The site on this DUF3499 family protein from Actinomycetota posed a mixed chemical problem. Leucines, methionines, prolines and aromatic rings lay alongside positively charged lysine and arginine side chains, so a binder had to cover nonpolar surface while accommodating charge.

Target sequence: MRTCAKMRCDAEPVATVSLLYQERRVLIGELLPERDRHLLDLCREHVERMTPPVGWSVQDSRVVTLPDAEPALAV

Starting nanobody (VHH): EVQLVESGGGLVKPGGSLRLSCAASGFPVSLYTMAWFRQAPGKEREFVSAIDPSGTTYYARSVKGRFTISRDNAKNSLYLQMNSLRAEDTAVYYCAADRLFYDYRDADDYDYWGQGTLVTVSS

Here is the predicted structure of the unmutated complex.
């Protein structure tokens, strides 16, 4: 069973996180359907509490909402 | 597996200097936030210093200007140079590591810990 990658955390993961050191970027995406040994599965708390180093960027594709699709009735 | 081993603790007179070392294995020190914490008898563990993967260093107010954190990526080691030591610096000093990027001051945010090295500052 997959659990949060933070030690001593048994919470269910909600996101898969990539640490890109060459780009100095944290990528936060939807939880992958299968575990990737090179990535980190984190629970909501441990995704939200991250404070990347100075000079790093964070990209969280889960919280970026595309402009609403045209409402079915407005087309 | 991940291991951190501190060394360099000892007895030193007030005003003296001491250099602590932390040998890391199982991960590269350059990719983690590395920190020093200390705990005096009967007190809670307190933040001393940290260095993050960007090379940015952080210090507790009580040690800033006296202590210097550094790392050596080739030796995979973390150091704490302690100058102008005072009696209140007496504590067990711990090396800690955090792969994720949480609050560097919060001991609960570090997953990996050494066993500690005792520093005693006494006349």
């Amino acid at each position: 069973m997959r659990t949060c990658a933070k030690m001593r955390c048994d919470a269910e993961p909600v996101a898969t996180v990539s640490l890109l050191y060459q780009e100095r970027r944290v990528l936060i995406g939807e939880l992958l359907p299968e575990r990737d040994r090179h990535l980190l599965d984190l629970c909501r708390e441990h995704v939200e509490r991250m404070t990347p180093p100075v000079g790093w960027s964070v990209q969280d594709s889960r919280v970026v909402t595309l402009p609403d699709a045209e409402p079915a009735l407005a087309v | 597996e991940v291991q951190l081993v501190e060394s360099g603790g000892g007895l030193v007179k007030p005003g003296g200097s001491l250099r602590l070392s932390c040998a890391a294995s199982g991960f590269p020190v350059s990719l983690y936030t590395m920190a020093w914490f200390r705990q005096a008898p009967g007190k809670e563990r307190e933040f001393v210093s940290a260095i993050d993967p960007s090379g940015t260093t952080y210090y507790a107010r009580s040690v800033k200007g006296r202590f210097t954190i550094s790392r050596d990526n080739a030796k995979n080691s973390l150091y704490l140079q302690m100058n102008s030591l005072r009696a209140e610096d007496t504590a067990v000093y711990y090396c800690a590591a955090d792969r994720l990027f949480y609050d560097y001051r919060d001991a609960d945010d570090y997953d990996y810990w050494g066993q500690g090295t005792l520093v005693t500052v006494s006349s």

All structures were computed, and every gain or loss of binding was a prediction rather than a measurement. Numbering runs sequentially along each chain, not by an antibody scheme. Each step was made on, and compared with, the best design so far, called the template.

## Step 1: Leu31→Arg and Ala107→Pro

Here Leu31→Arg in CDR1 and Ala107→Pro in CDR3 raised predicted binding, and both entered the template. Like the leucine before it, Arg31 lay against target Tyr21 and made a backbone hydrogen bond to it. Position 107 had no lasting contact with the target in either form. Proline may have stiffened the loop, but the contacts did not explain the gain or show which substitution supplied it.

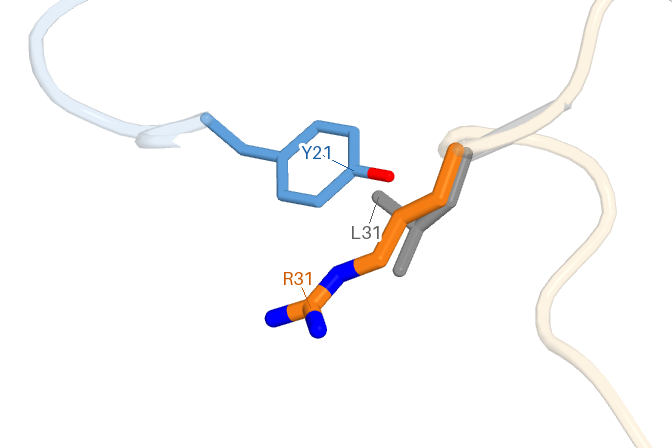
Leu31→Arg beside target Tyr21, with the old side chain in gray, the new one in orange and the target in blue. Here and below, any dashes link polar atoms that lie close in one sampled model; the text counts only contacts that most of the models share.

## Step 2: Pro107→Gly

For Pro107→Gly, the computed verdict was roughly unchanged binding, so proline stayed. Neither residue engaged the target, although binder Asp98 gained a salt bridge to target Lys6. That flexible glycine did about as well suggested little need for rigidity here.

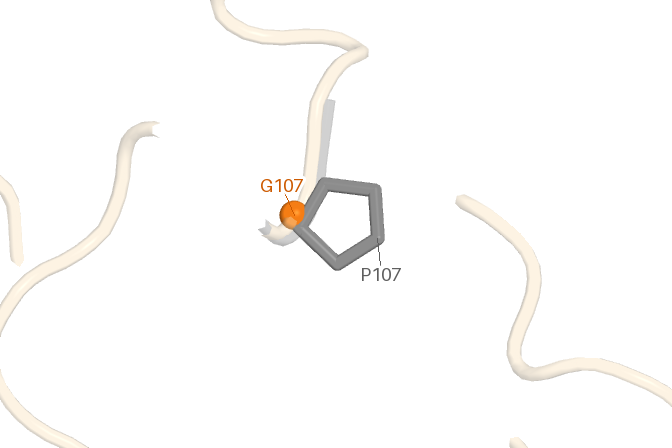
Pro107→Gly, with no target residue near enough to draw.

## Step 3: Asp111→Ser

The Asp111→Ser variant was expected to bind more strongly than the template, and replaced it. This CDR3 aspartate had rested against target Lys6 and Met7, forming a salt bridge with the lysine and a hydrogen bond to the methionine backbone. Serine only grazed Met7.

Other binder residues gained contacts, however: Asp109 paired with target Lys6, Arg99 hydrogen-bonded to the backbone of target His38, and Phe101 reached target Met50. These may have outweighed the local loss.

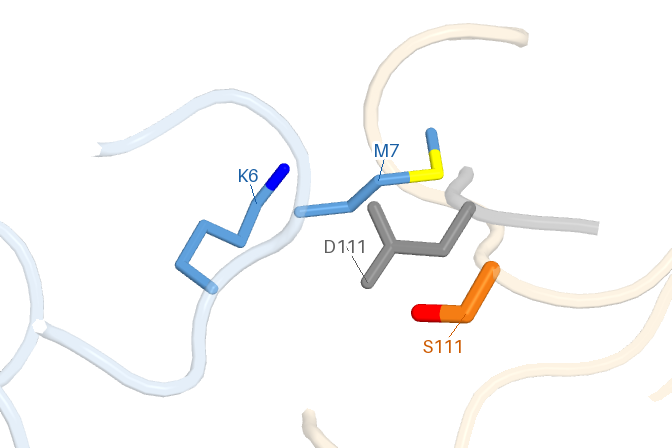
Asp111→Ser beside target Lys6 and Met7.

## Step 4: Thr33→Val and Ser111→Asp

With Thr33→Val and Ser111→Asp together, modelled binding strength grew, and both were carried forward. The restored aspartate recovered its contacts with target Lys6 and Met7. Binder Asp98 and Leu100 also engaged that lysine, while binder Phe101 lost touch with target Leu19 and Met50.

Position 33 in CDR1 made no persistent contact before or after. Yet the new template differed from that of step 1 only by Val33, which pointed to an indirect benefit, perhaps through support of the binding loops.

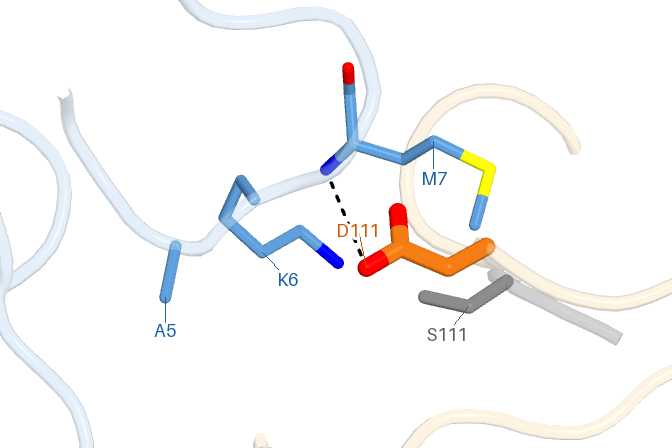
Ser111→Asp with target Ala5, Lys6 and Met7.

## Step 5: Leu100→Asn and Asp108→Ala

Here the CDR3 substitutions Leu100→Asn and Asp108→Ala sharply lowered predicted binding and were discarded. Leu100 had nestled against target Lys6, Leu19, Leu40 and Leu42, and Asp108 had made a backbone hydrogen bond to target Arg8. The variant could not be placed reliably on the target. A polar amide would suit that leucine cluster poorly, a plausible cause that this paired change did not isolate.

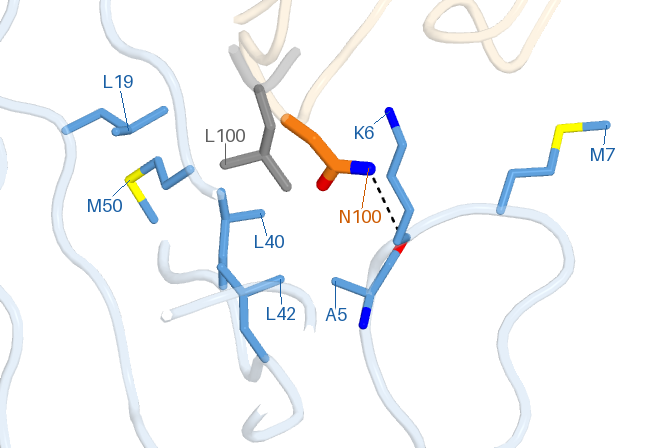
Leu100→Asn among target residues including Lys6, Leu19, Leu40 and Leu42.

## Step 6: Tyr112→Val

The prediction for Tyr112→Val was weakened binding, and the template kept its tyrosine. The CDR3 ring had lain against target Met7, whereas valine made no stable contact, and binder Leu100 also lost its contact with target Lys6. Valine was probably too short to cover the methionine, despite being nonpolar.

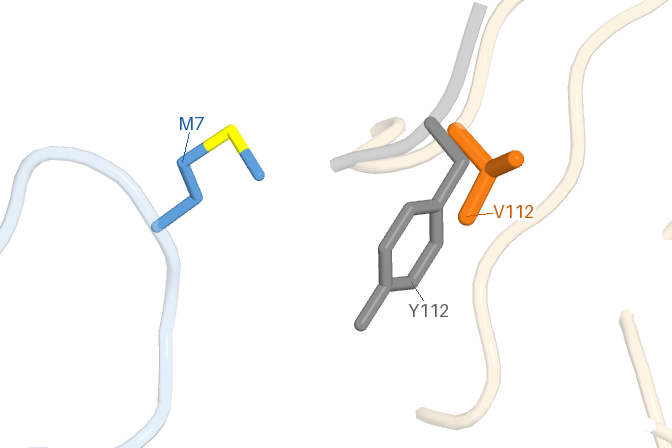
Tyr112→Val beside target Met7.

## Step 7: Tyr102→Trp

The Tyr102→Trp variant was expected to bind far more weakly than the template and was dropped. Tyr102 in CDR3 had fitted among target Lys6, His46, Arg49 and Met50, with a hydrogen bond to the His46 backbone and a backbone hydrogen bond to target Thr51. Tryptophan yielded no trustworthy model of the complex. Its larger ring, lacking the hydroxyl, may not have fitted the same space.

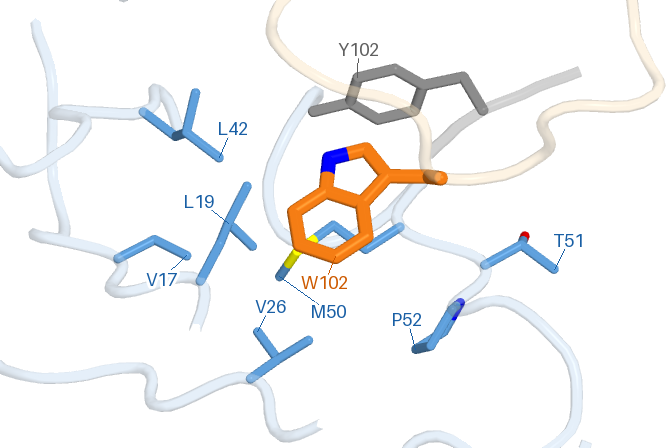
Tyr102→Trp with target residues including Leu42, Met50, Thr51 and Pro52.

## Step 8: Phe101→Leu and Asp109→Arg

For the variant with Phe101→Leu and Asp109→Arg, both in CDR3, computed binding strength shrank greatly, and the template stood. Phe101 had contacted target Val26, Pro52, Pro53 and Trp56 while pairing backbone to backbone with target Thr51. Asp109 had formed a salt bridge with target Arg49.

No dependable bound arrangement emerged. Losing the flat ring could have loosened the packing, and reversing the charge could have repelled target Arg49 and Lys6, but the two effects could not be separated.

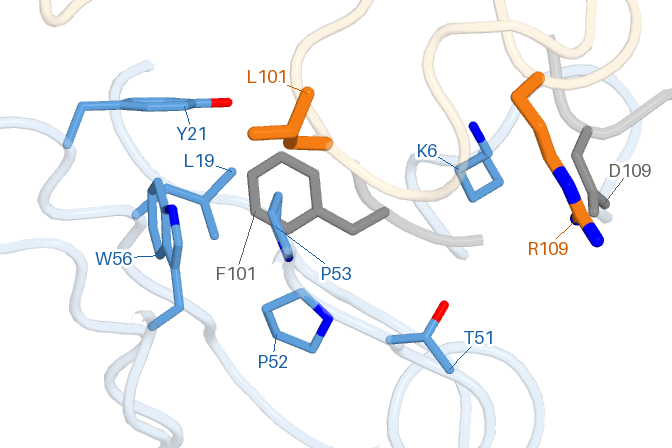
Phe101→Leu and Asp109→Arg with target residues including Lys6, Pro52, Pro53 and Trp56.

## Step 9: Asp108→Thr

Here Asp108→Thr kept predicted binding about steady and was not adopted. The backbone hydrogen bond to target Arg8 disappeared, while binder Arg31 gained one to target Tyr21 and binder Phe101 touched target Leu19. The lost bond appeared either minor or readily offset.

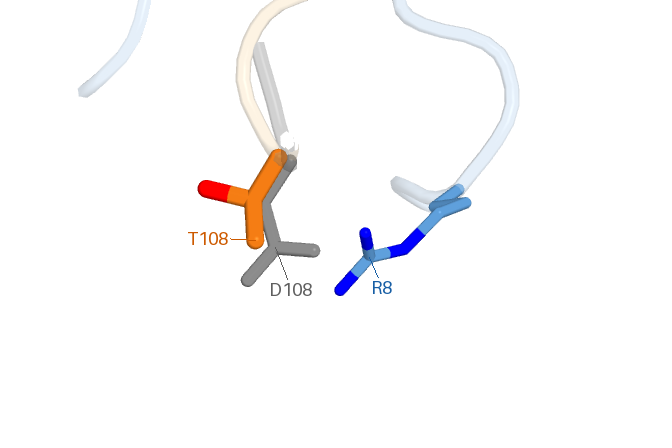
Asp108→Thr beside target Arg8.

## Step 10: Asp111→Tyr

For Asp111→Tyr, the computed verdict was greatly weakened binding, so aspartate stayed. Tyrosine still lay against target Met7 but lost the hydrogen bond to its backbone and the salt bridge to target Lys6. Despite some new contacts elsewhere, binder Asp98 also lost its bridge to that lysine, and binder Tyr112 came off the methionine. Since serine had done well here without a charge, the ring's bulk was the likelier problem.

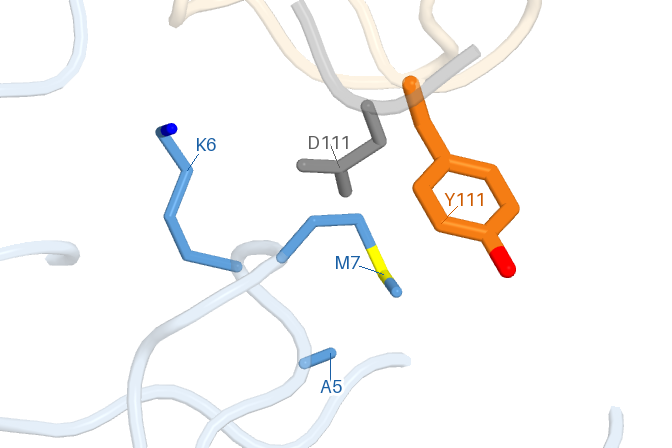
Asp111→Tyr with target Ala5, Lys6 and Met7.

## Step 11: Tyr102→His and Asp111→Leu

The variant with Tyr102→His and Asp111→Leu was expected to bind much more weakly, and neither substitution was kept. His102 preserved the tyrosine's hydrogen bonds and its packing, except against target Lys6. Leu111 merely brushed target Met7, which binder Tyr112 again left, and binder Asp109 moved its salt bridge from target Arg49 to Lys6. The resemblance to step 10 suggested trouble from a larger, hydrophobic residue at 111, though histidine may have contributed.

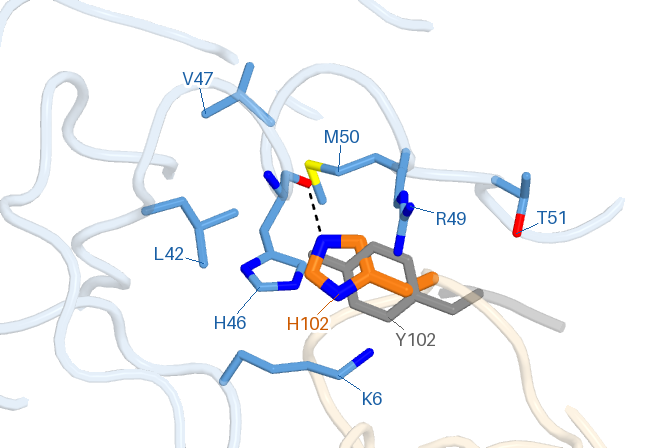
Tyr102→His with target residues including Lys6, His46, Arg49 and Met50.

## Step 12: Asp108→Leu

For the Asp108→Leu variant, modelled binding strength persisted, and the template was unchanged. Like threonine, leucine gave up the backbone hydrogen bond to target Arg8 and found no other partner. Neither that bond nor the charge seemed important.

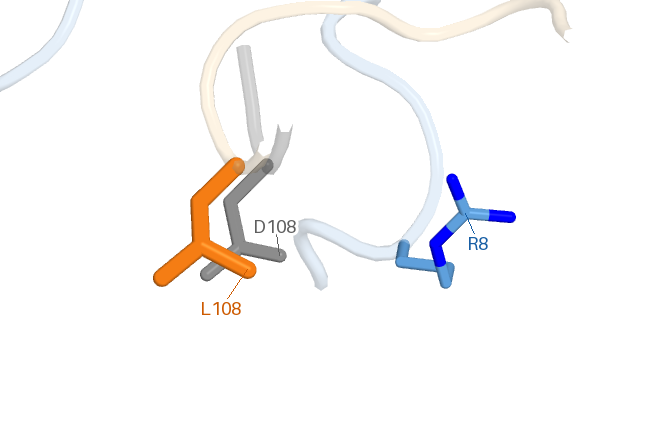
Asp108→Leu beside target Arg8.

## Step 13: Tyr104→Val

Here Tyr104→Val raised predicted binding and entered the template. Neither side chain at this CDR3 position held a contact with the target, and binder Ser54 lost a hydrogen bond to the backbone of target Val54. The contacts therefore left the gain unexplained.

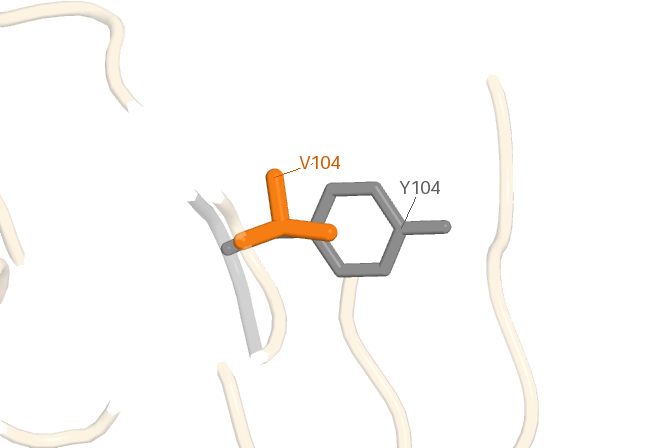
Tyr104→Val, with no target residue close enough to show.

## Step 14: Arg31→Ile and Tyr102→Phe

The prediction for Arg31→Ile with Tyr102→Phe was much weaker binding, and both were discarded. Ile31 still touched target Tyr21. Phe102 retained the tyrosine's packing but, without a hydroxyl, lost the hydrogen bond to the backbone of target His46. That bond was the most visible candidate for the decline, although a cost from replacing Arg31 could not be excluded.

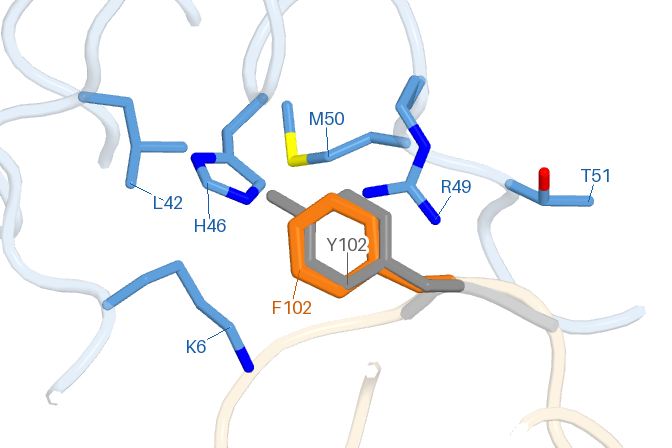
Tyr102→Phe with target residues including Lys6, His46, Arg49 and Met50.

## Step 15: Asp52→Phe and Phe101→Ile

The variant with Asp52→Phe and Phe101→Ile was expected to bind far less well than the template and was set aside. Asp52 in CDR2 had touched target Pro53, part of the patch covered by binder Phe101. The variant's position on the target was uncertain. A bulky ring at 52 might have crowded the proline, or branched isoleucine might have fitted the patch poorly.

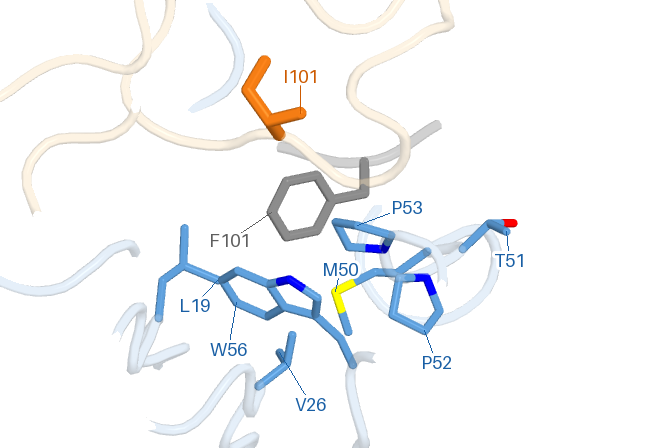
Phe101→Ile with target residues including Val26, Pro52, Pro53 and Trp56.

## Step 16: Val104→Thr and Pro107→Gly

With Val104→Thr and Pro107→Gly, computed binding strength held about level, and the template was retained. Neither position had a lasting target contact before or after. Threonine resembles valine in shape, and glycine had already been tolerated at 107.

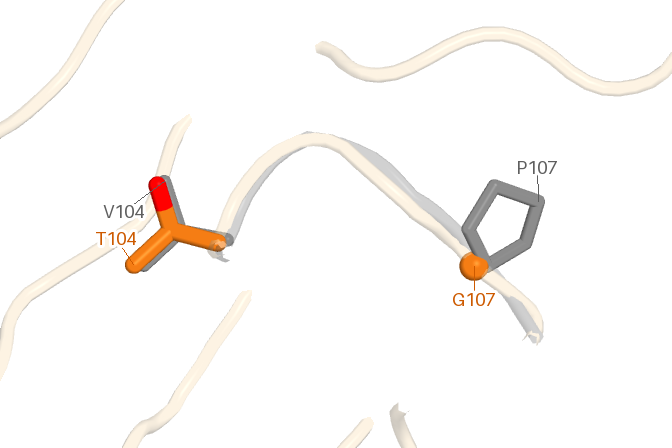
Val104→Thr and Pro107→Gly, with no target residue within drawing range.

## The resulting design

The best design was the template from step 13, carrying Leu31→Arg, Thr33→Val, Tyr104→Val and Ala107→Pro. It was predicted to bind far better than the starting nanobody, with a confidently modelled interface, although none of these residues added a direct contact.

Final sequence: EVQLVESGGGLVKPGGSLRLSCAASGFPVSRYVMAWFRQAPGKEREFVSAIDPSGTTYYARSVKGRFTISRDNAKNSLYLQMNSLRAEDTAVYYCAADRLFYDVRDPDDYDYWGQGTLVTVSS

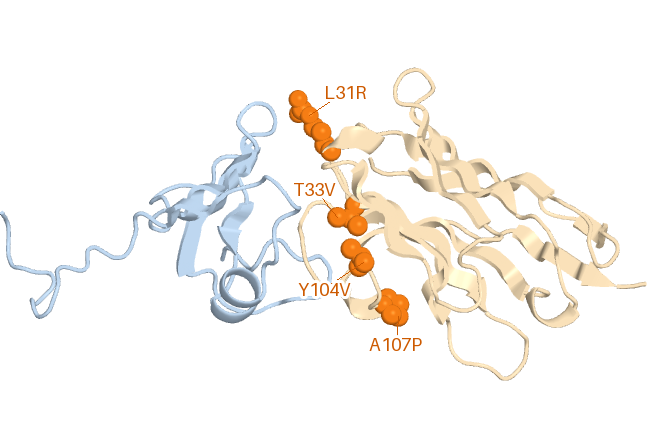
The final complex, with the target in pale blue, the binder in pale orange and side chains that differ from the start as orange spheres.

## What the predictions favored

The predictions favored an interface carried by CDR3. Nonpolar Leu100 covered the target's leucine cluster, and aromatic Phe101 met target Val26, Pro52, Pro53 and Trp56, though both were only replaced alongside other substitutions. Tyr102 supplied a ring for packing and a hydroxyl for the target His46 backbone, while Tyr112 reached target Met7. Asp98, Asp109 and Asp111 complemented target Lys6 and Arg49, with small serine also acceptable at 111.

Away from the contacts, valine was favored at binder positions 33 and 104, while 107 and 108 tolerated variety. The changes to avoid were tryptophan at 102, bulk at 111 and a short side chain at 112. Paired substitutions also cautioned against a polar residue at 100, an aliphatic one at 101, histidine or phenylalanine at 102, and a positive charge at 109.